# Mutating a minibinder against UPF0225 protein GJA_15

The target was UPF0225 protein GJA_15 from Pseudomonadota.

Target sequence: MSTKTLPAACPCGGPAYASCCGPYVSGAAIAPTAETLMRSRYTAYTLRNETYLRTTWHPSTCPPDALFADEETVHWLGLEVKSALRLRQRKAESADQPEEINRDSVEFVARYKVNGRAQRLHEVSRFVREMGDGGLRWFYLDGSFPE

Starting binder sequence: QRRISLEELKRKAKNFPGLVEEIRREYGERASSVTFSEALEVAKKRYGAFMYVRFKRLLRRLLQ

The predicted pose of the binder on its target:
Amino acid sequence: MSTKTLPAACPCGGPAYASCCGPYVSGAAIAPTAETLMRSRYTAYTLRNETYLRTTWHPSTCPPDALFADEETVHWLGLEVKSALRLRQRKAESADQPEEINRDSVEFVARYKVNGRAQRLHEVSRFVREMGDGGLRWFYLDGSFPE
Amino acid sequence: QRRISLEELKRKAKNFPGLVEEIRREYGERASSVTFSEALEVAKKRYGAFMYVRFKRLLRRLLQ
Repeated sequence: MSTKTLPAACPCGGPAYASCCGPYVSGAAIAPTAETLMRSRYTAYTLRNETYLRTTWHPSTCPPDALFADEETVHWLGLEVKSALRLRQRKAESADQPEEINRDSVEFVARYKVNGRAQRLHEVSRFVREMGDGGLRWFYLDGSFPE
Repeated sequence: QRRISLEELKRKAKNFPGLVEEIRREYGERASSVTFSEALEVAKKRYGAFMYVRFKRLLRRLLQ
């Protein structure tokens, strides 16, 4: 039904939850980068935290559908973030291109288990930074699935 | 591929009330049915990776 306890280790593969995704998922802090947001959203999926997922989803793309159902069980096994290309893009940014500093992409692979079978989910997620609750903040837009 | 009427999909996919609306946005407001592949492409595009996993499981059950 719901998460009854918070994990000690962060589901995203970072350090302890309380010092990794916890401050963002709880709302105590705003994720400072697209990658941090992506990791915290993965963690929120593992914790079934719909509120965090919706508040960090861009309004233009946020689905109206319930993000979780009690009868569905997906066991998330881990996350690998692939970020080398984004680093080069940020270094190449200039002051004359403000939308480039307010847009980013994060490529990741998440592994999960359903009905005893392990599977992979590979997405390149797009993010934008816009004025929202609490100031300028990153939002998830949508994703594409590399072949 | 088997086609699914949008009315049947809406009735059987109660946890995805926005799916039919997104299919109509993609394939036209007068669309009455879609294939499994067409519904999956909408889910990929609109819901992102994590919701897609849930939707794919639903569609497999509907097509058994």

All structures here were computed, and every binding outcome is a prediction drawn from them, not a measurement.

Step 1. P17A replaced a proline in the binder's second helix that rested against the target's loop residue Asp65. The predicted effect was positive, and the variant became the current lead. Binder Ala17 and Leu19 both gained backbone hydrogen bonds to Asp65. Proline has no amide hydrogen, so replacing it probably let this stretch of backbone engage the acidic side chain.

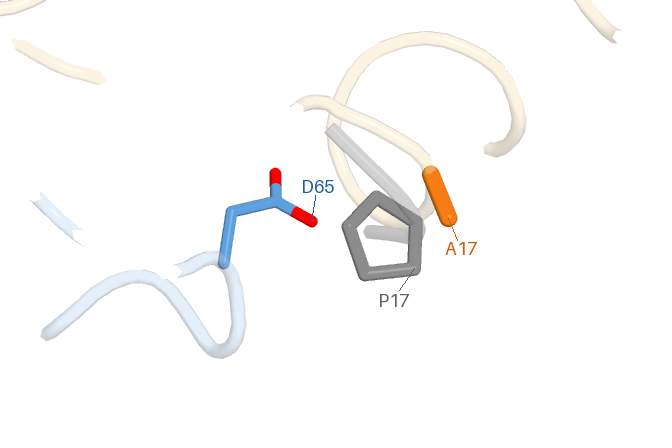
P17A beside target Asp65, with the old side chain in gray, the new one in orange and the target in blue. Throughout, dashed lines are the polar contacts of just the one model drawn; the text counts only contacts that most of the models share.

Step 2. F50I and R57Y changed the binder's fourth helix. Phe50 had nestled among target Tyr42, Tyr45, Trp76, Phe108 and Leu121, while Arg57 touched target Val114 and hydrogen-bonded to the Thr73 backbone. The predicted effect was neutral, so the lead stayed. Ile50 kept only Tyr45, whereas Tyr57 kept Val114 and hydrogen-bonded to target Asn115. Gains and losses may have cancelled.

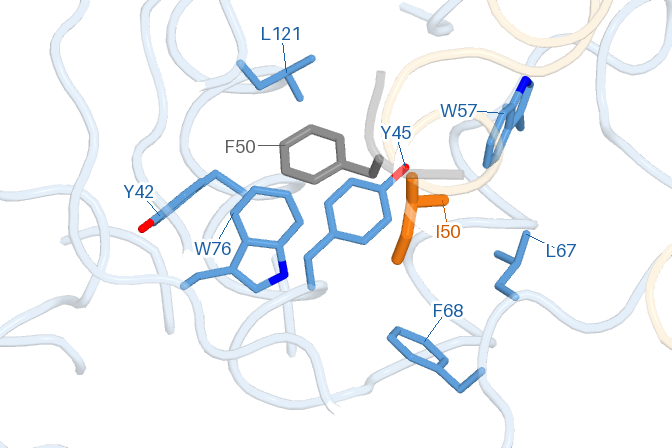
F50I among target Tyr42, Tyr45, Trp76 and Leu121.

Step 3. R54K exchanged a fourth-helix arginine that hydrogen-bonded to the backbone of target Ala66 and Leu67, lay against Leu67 and Phe68, and paired with Glu72. The mutation had a negative predicted effect. Lys54 made only a salt bridge to target Asp70, and binder Arg57 took over Glu72. Lysine kept the charge but apparently could not replace arginine's broad hydrogen-bonding group in this lead.

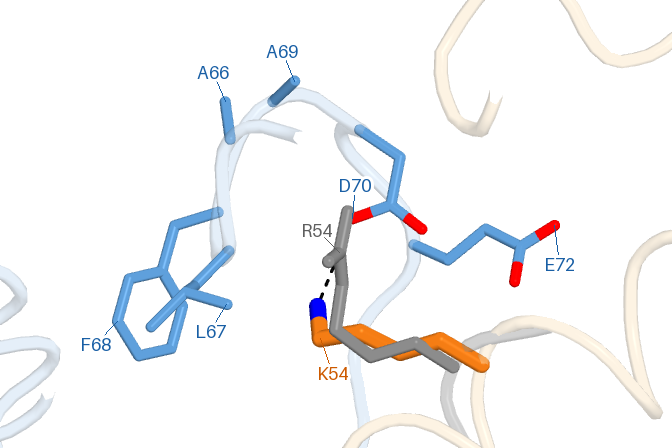
R54K beside target Ala66, Leu67, Phe68, Asp70 and Glu72.

Step 4. A49F enlarged a fourth-helix alanine that touched target Leu121, Glu123 and Phe145 and made a backbone hydrogen bond to Glu123. The predicted effect was negative. Phe49 reached target Tyr45, Trp76 and Phe108 but left Phe145, while binder Phe50 lost target Tyr42 and Phe108. The neighboring rings probably competed for one pocket.

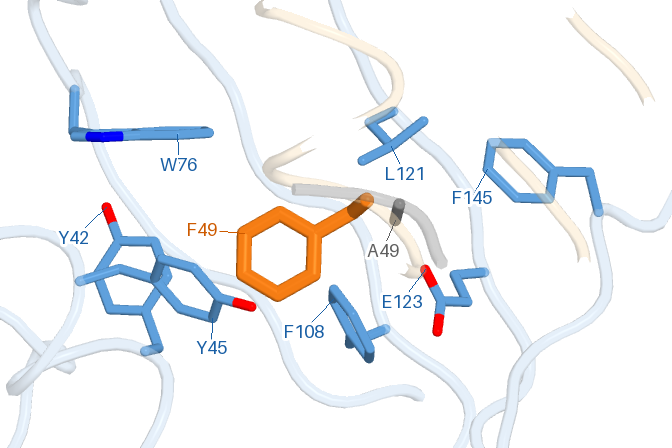
A49F with target Tyr45, Trp76, Phe108, Glu123 and Phe145.

Step 5. G48M and A49F were made together, changing the same alanine and the loop glycine before it, which only grazed target Glu123, Tyr140 and Phe145. The prediction came out negative. Met48 spread over target Glu123, Gly143, Ser144 and Phe145, but Phe49 again entered the aromatic pocket as binder Phe50 lost Tyr42 and Phe108. The added surface seemingly did not offset that crowding.

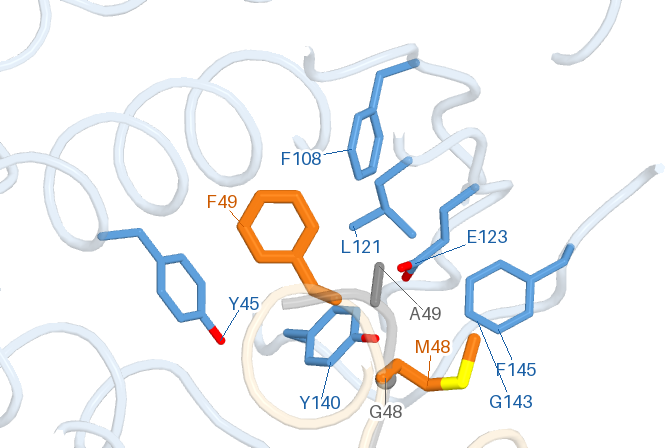
G48M and A49F near target Tyr45, Phe108, Glu123 and Phe145.

Step 6. F50E and R54Q replaced the binder's ring in the aromatic pocket and its arginine along the target's Ala66 to Glu72 loop. The predicted effect was strongly negative, and the binder could not be placed reliably. Burying a carboxylate and removing a salt bridge could both have been costly, though this step did not separate them.

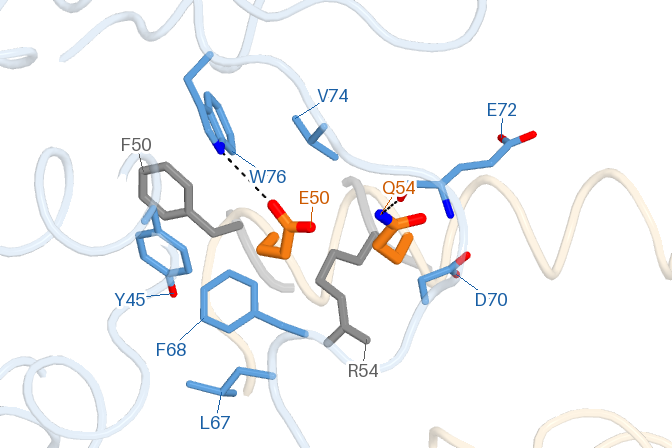
F50E and R54Q with target Tyr45, Leu67, Glu72 and Trp76.

Step 7. A49M put a long, flexible side chain in place of the alanine beside target Leu121, Glu123 and Phe145. Its predicted effect was negative. Met49 reached target Trp76 and Phe108 but left Phe145, and the salt bridge to target Glu72 passed from binder Arg54 to Arg57. Even flexible bulk here seemed to disturb the helix's fit.

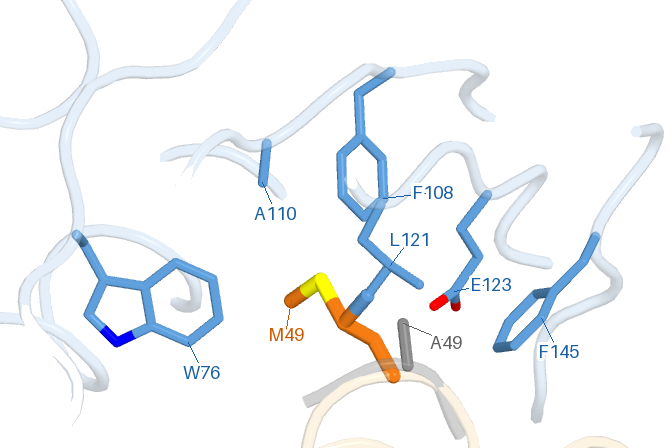
A49M among target Trp76, Phe108, Leu121 and Glu123.

Step 8. G48I and Y52F altered the loop glycine near target Glu123 and a fourth-helix tyrosine lying on target Leu121. Together they had a strongly negative predicted effect. The binder shifted, with Ile48 meeting target Trp57 and Phe52 meeting target Phe145, while binder Tyr47, Ala49 and Phe50 each lost some packing. A branched side chain may have fitted poorly where glycine had been.

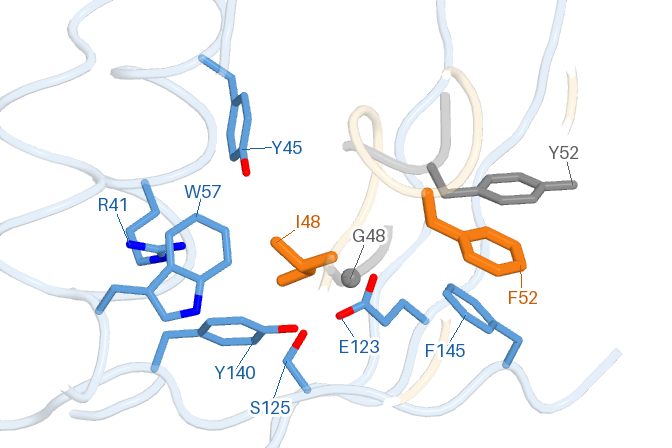
G48I and Y52F near target Trp57, Glu123, Tyr140 and Phe145.

Step 9. Y52F alone removed the hydroxyl from the tyrosine on target Leu121. The prediction was essentially unchanged, and the lead was retained. Phe52 kept the same contact, suggesting that the hydroxyl was dispensable and that the previous penalty arose from G48I or the combination.

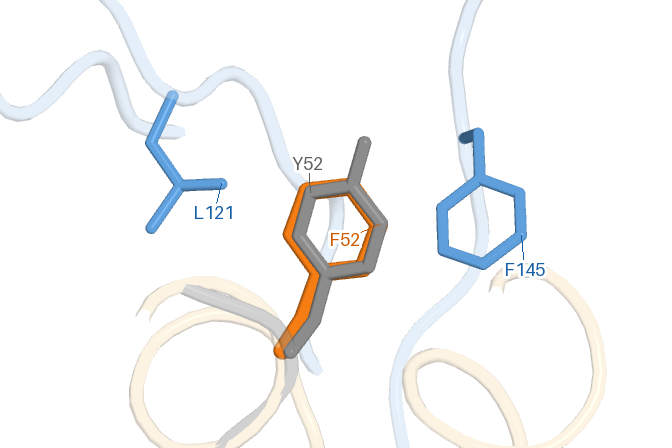
Y52F beside target Leu121 and Phe145.

Step 10. N15I replaced a binder loop asparagine that hydrogen-bonded to target Glu71. A large negative effect was predicted, with no dependable model of the complex. Isoleucine's side chain cannot form that bond, and it may also have suited the loop's shape poorly.

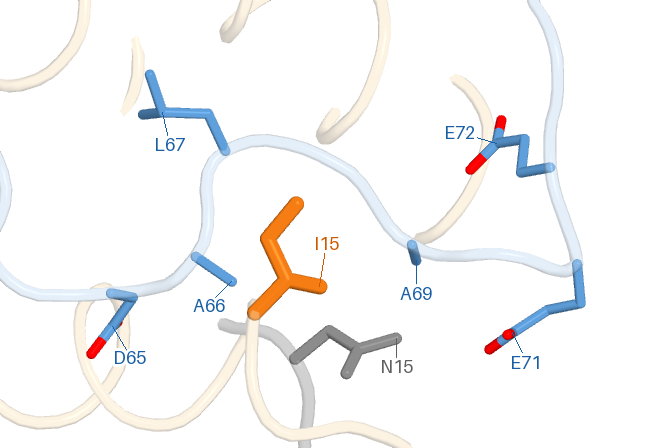
N15I near target Asp65, Ala69, Glu71 and Glu72.

Step 11. F50Y added a hydroxyl to the ring held by target Tyr42, Tyr45, Trp76, Phe108 and Leu121. The predicted effect was positive, and F50Y joined P17A in the current lead. Tyr50 kept Tyr45, Trp76 and Leu121 and traded the others for target Tyr112. Binder Lys44 gained a hydrogen bond to the target's Phe145 backbone, and binder Arg57 paired with target Glu72, although some packing elsewhere was lost. The hydroxyl had no evident bonding partner, so the benefit may have come from this resettling.

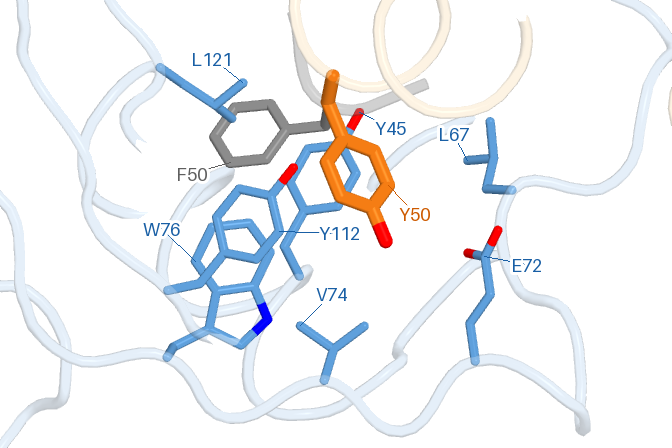
F50Y among target Tyr45, Trp76, Tyr112 and Leu121.

Step 12. A49F and V53L enlarged the alanine beside target Glu123 and a fourth-helix valine that scarcely reached target Tyr112, Gln119 and Leu121. The pair's predicted effect was negative. The binder moved, Phe49 entered the aromatic pocket, and Leu53 met Tyr112 as binder Tyr50 lost it. Hydrogen bonds from binder positions 15, 44 and 49 disappeared. Given step 4, bulk at position 49 was the likelier cause.

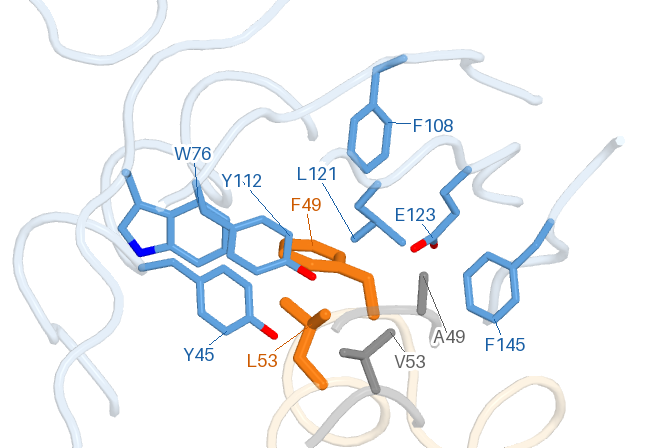
A49F and V53L with target Trp76, Tyr112, Leu121 and Glu123.

Step 13. A17N and G48I changed the alanine whose backbone bonded to target Asp65 and the glycine skimming target Glu123, Tyr140 and Phe145. The prediction was sharply negative, and no trustworthy arrangement emerged. This echoed step 8 and cast suspicion on Ile48, although Asn17 could have contributed.

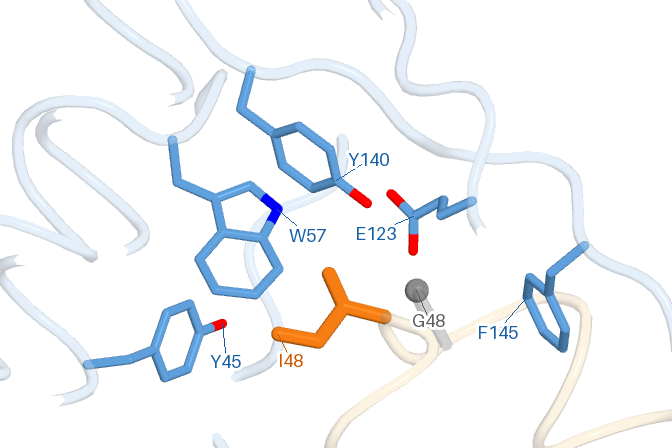
G48I, laid onto the earlier design's pose, near target Trp57, Glu123, Tyr140 and Phe145.

Step 14. M51Y and V53L changed two fourth-helix residues, a methionine against target Leu67 and the valine at the fringe of target Tyr112, Gln119 and Leu121. The predicted effect was positive, and both entered the current lead. Tyr51 lay against target Pro63 and hydrogen-bonded to Asp65, while Leu53 settled on Leu121. Binder Tyr47 gained target Thr61 and Cys62, and binder Asn15 gained target Ala69, though earlier hydrogen bonds from binder Asn15, Leu19 and Lys44 were lost. Fuller packing probably outweighed those losses, but neither mutation could be credited alone.

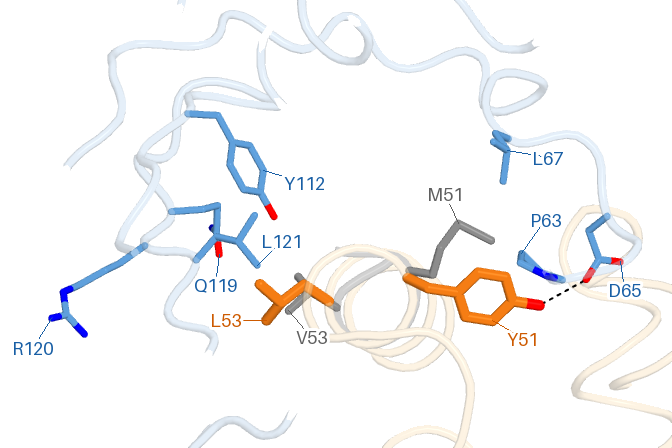
M51Y and V53L with target Pro63, Asp65, Leu67 and Leu121.

Step 15. Y52F was made in the new lead, where Tyr52 touched target Phe145 and hydrogen-bonded to Glu147. The predicted effect was neutral, and tyrosine stayed. Phe52 kept the ring contact without the hydrogen bond, which suggested that the bond added little, perhaps because water could replace it.

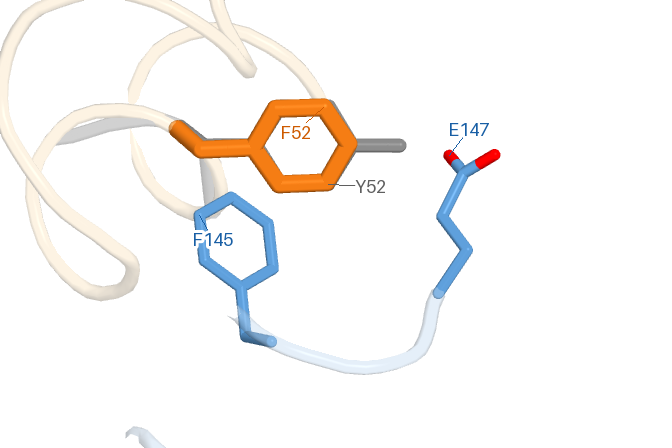
Y52F beside target Phe145 and Glu147.

Step 16. L53F put a ring in place of the leucine resting on target Leu121. It made no appreciable difference to the prediction and was not kept. Phe53 turned toward target Phe145 and Glu147, while binder Lys44 and Arg57 gained hydrogen bonds to the target's Phe145 backbone and Tyr112, respectively. One set of contacts apparently substituted for another.

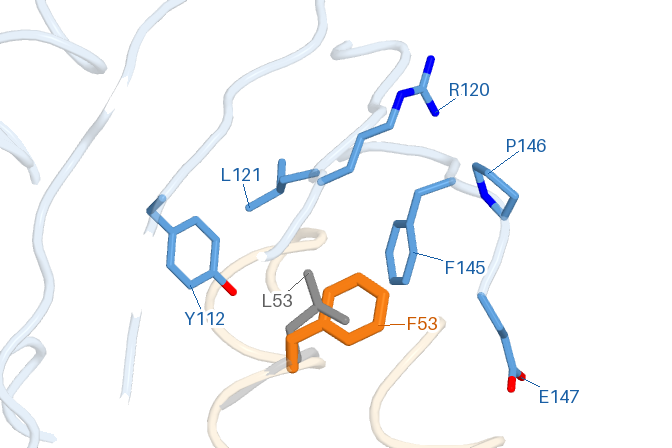
L53F near target Tyr112, Leu121, Phe145 and Glu147.

Step 17. R54D and R61H removed two fourth-helix arginines, which in this lead formed salt bridges with target Asp70 and Glu72, respectively. The predicted effect was strongly negative, leaving the binder's position uncertain. The acidic target loop probably repelled Asp54, and a mostly uncharged histidine would be a poor partner for Glu72, but their shares were not resolved.

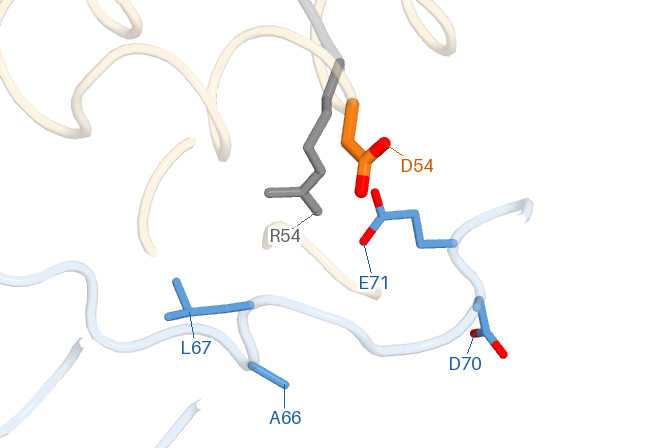
R54D beside target Ala66, Leu67, Asp70 and Glu71.

Step 18. Y50E replaced the tyrosine surrounded by target Tyr45, Trp76, Tyr112 and Leu121. This gave a large negative predicted effect and no credible docked structure. Glutamate alone was thus enough to do the damage, most likely by putting a charge into a hydrophobic pocket while removing the ring that filled it.

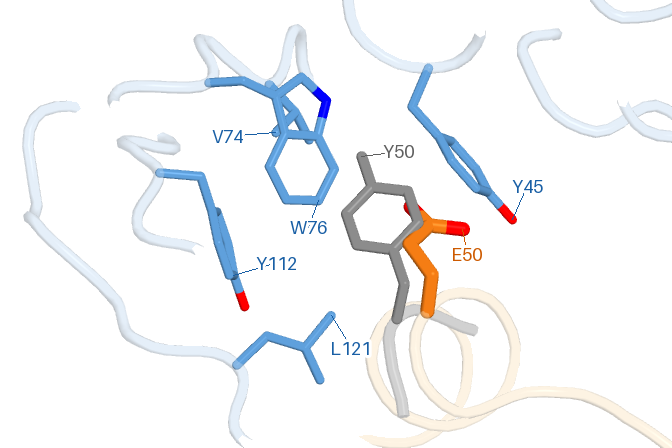
Y50E among target Tyr45, Trp76, Tyr112 and Leu121.

Step 19. N15L and Y50L changed the loop asparagine, which by then touched target Ala69 and hydrogen-bonded to Asp70, and the same pocket tyrosine. The predicted effect was strongly negative, and the complex could not be modeled with confidence. Leucine may have underfilled the pocket. However, isoleucine had been tolerated there in step 2 and N15I alone had been very costly, so losing Asn15 might have sufficed.

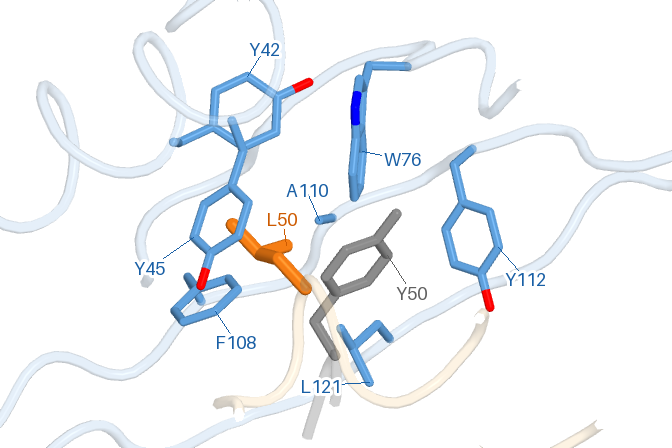
Y50L among target Tyr45, Trp76, Phe108, Tyr112 and Leu121.

The best design overall was the lead from step 14, carrying P17A, F50Y, M51Y and V53L. Their combined predicted effect relative to the start was strongly positive, and the interface was modeled with confidence.

Final binder sequence: QRRISLEELKRKAKNFAGLVEEIRREYGERASSVTFSEALEVAKKRYGAYYYLRFKRLLRRLLQ

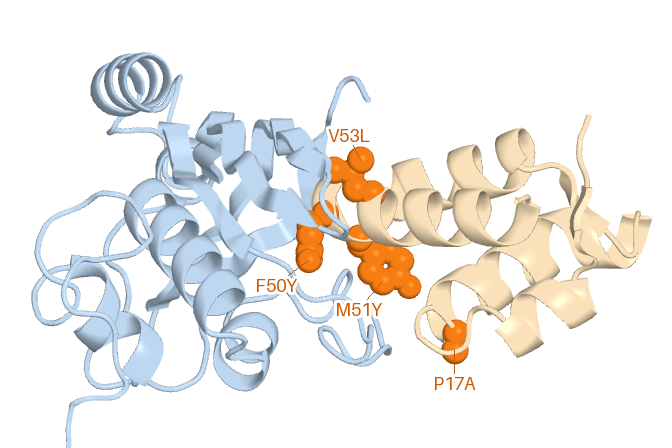
The final complex, with the target in pale blue, the binder in pale orange and the side chains changed from the start as orange spheres.

Against this target, the predictions favored an aromatic residue at binder position 50, with tyrosine the best of those tried, seated among target Tyr45, Trp76, Tyr112 and Leu121. They favored small neighbors, Gly48 and Ala49, which probably let the binder backbone approach target Glu123. Tyr51 and Leu53 were favored as a pair, covering target Pro63, Asp65 and Leu121. Position 52 accepted tyrosine or phenylalanine, and position 53 also tolerated phenylalanine.

Around that core, the predictions favored polar partners for the target's acidic loop: a free backbone amide at binder position 17 for Asp65, and asparagine at 15 and arginine at 54 near Asp70. In the final model, binder Arg57 and Arg61 also paired with target Glu72, binder Lys44 and Lys56 paired with target Glu147, and binder Tyr47 covered target Thr61 to Pro64, though none of these was mutated alone. The changes to avoid, by these predictions, were bulk at 49, a negative charge at 50, a hydrophobic residue at 15 and loss of arginine at 54. Larger residues at 48 also looked unfavorable, but were tried only alongside other mutations.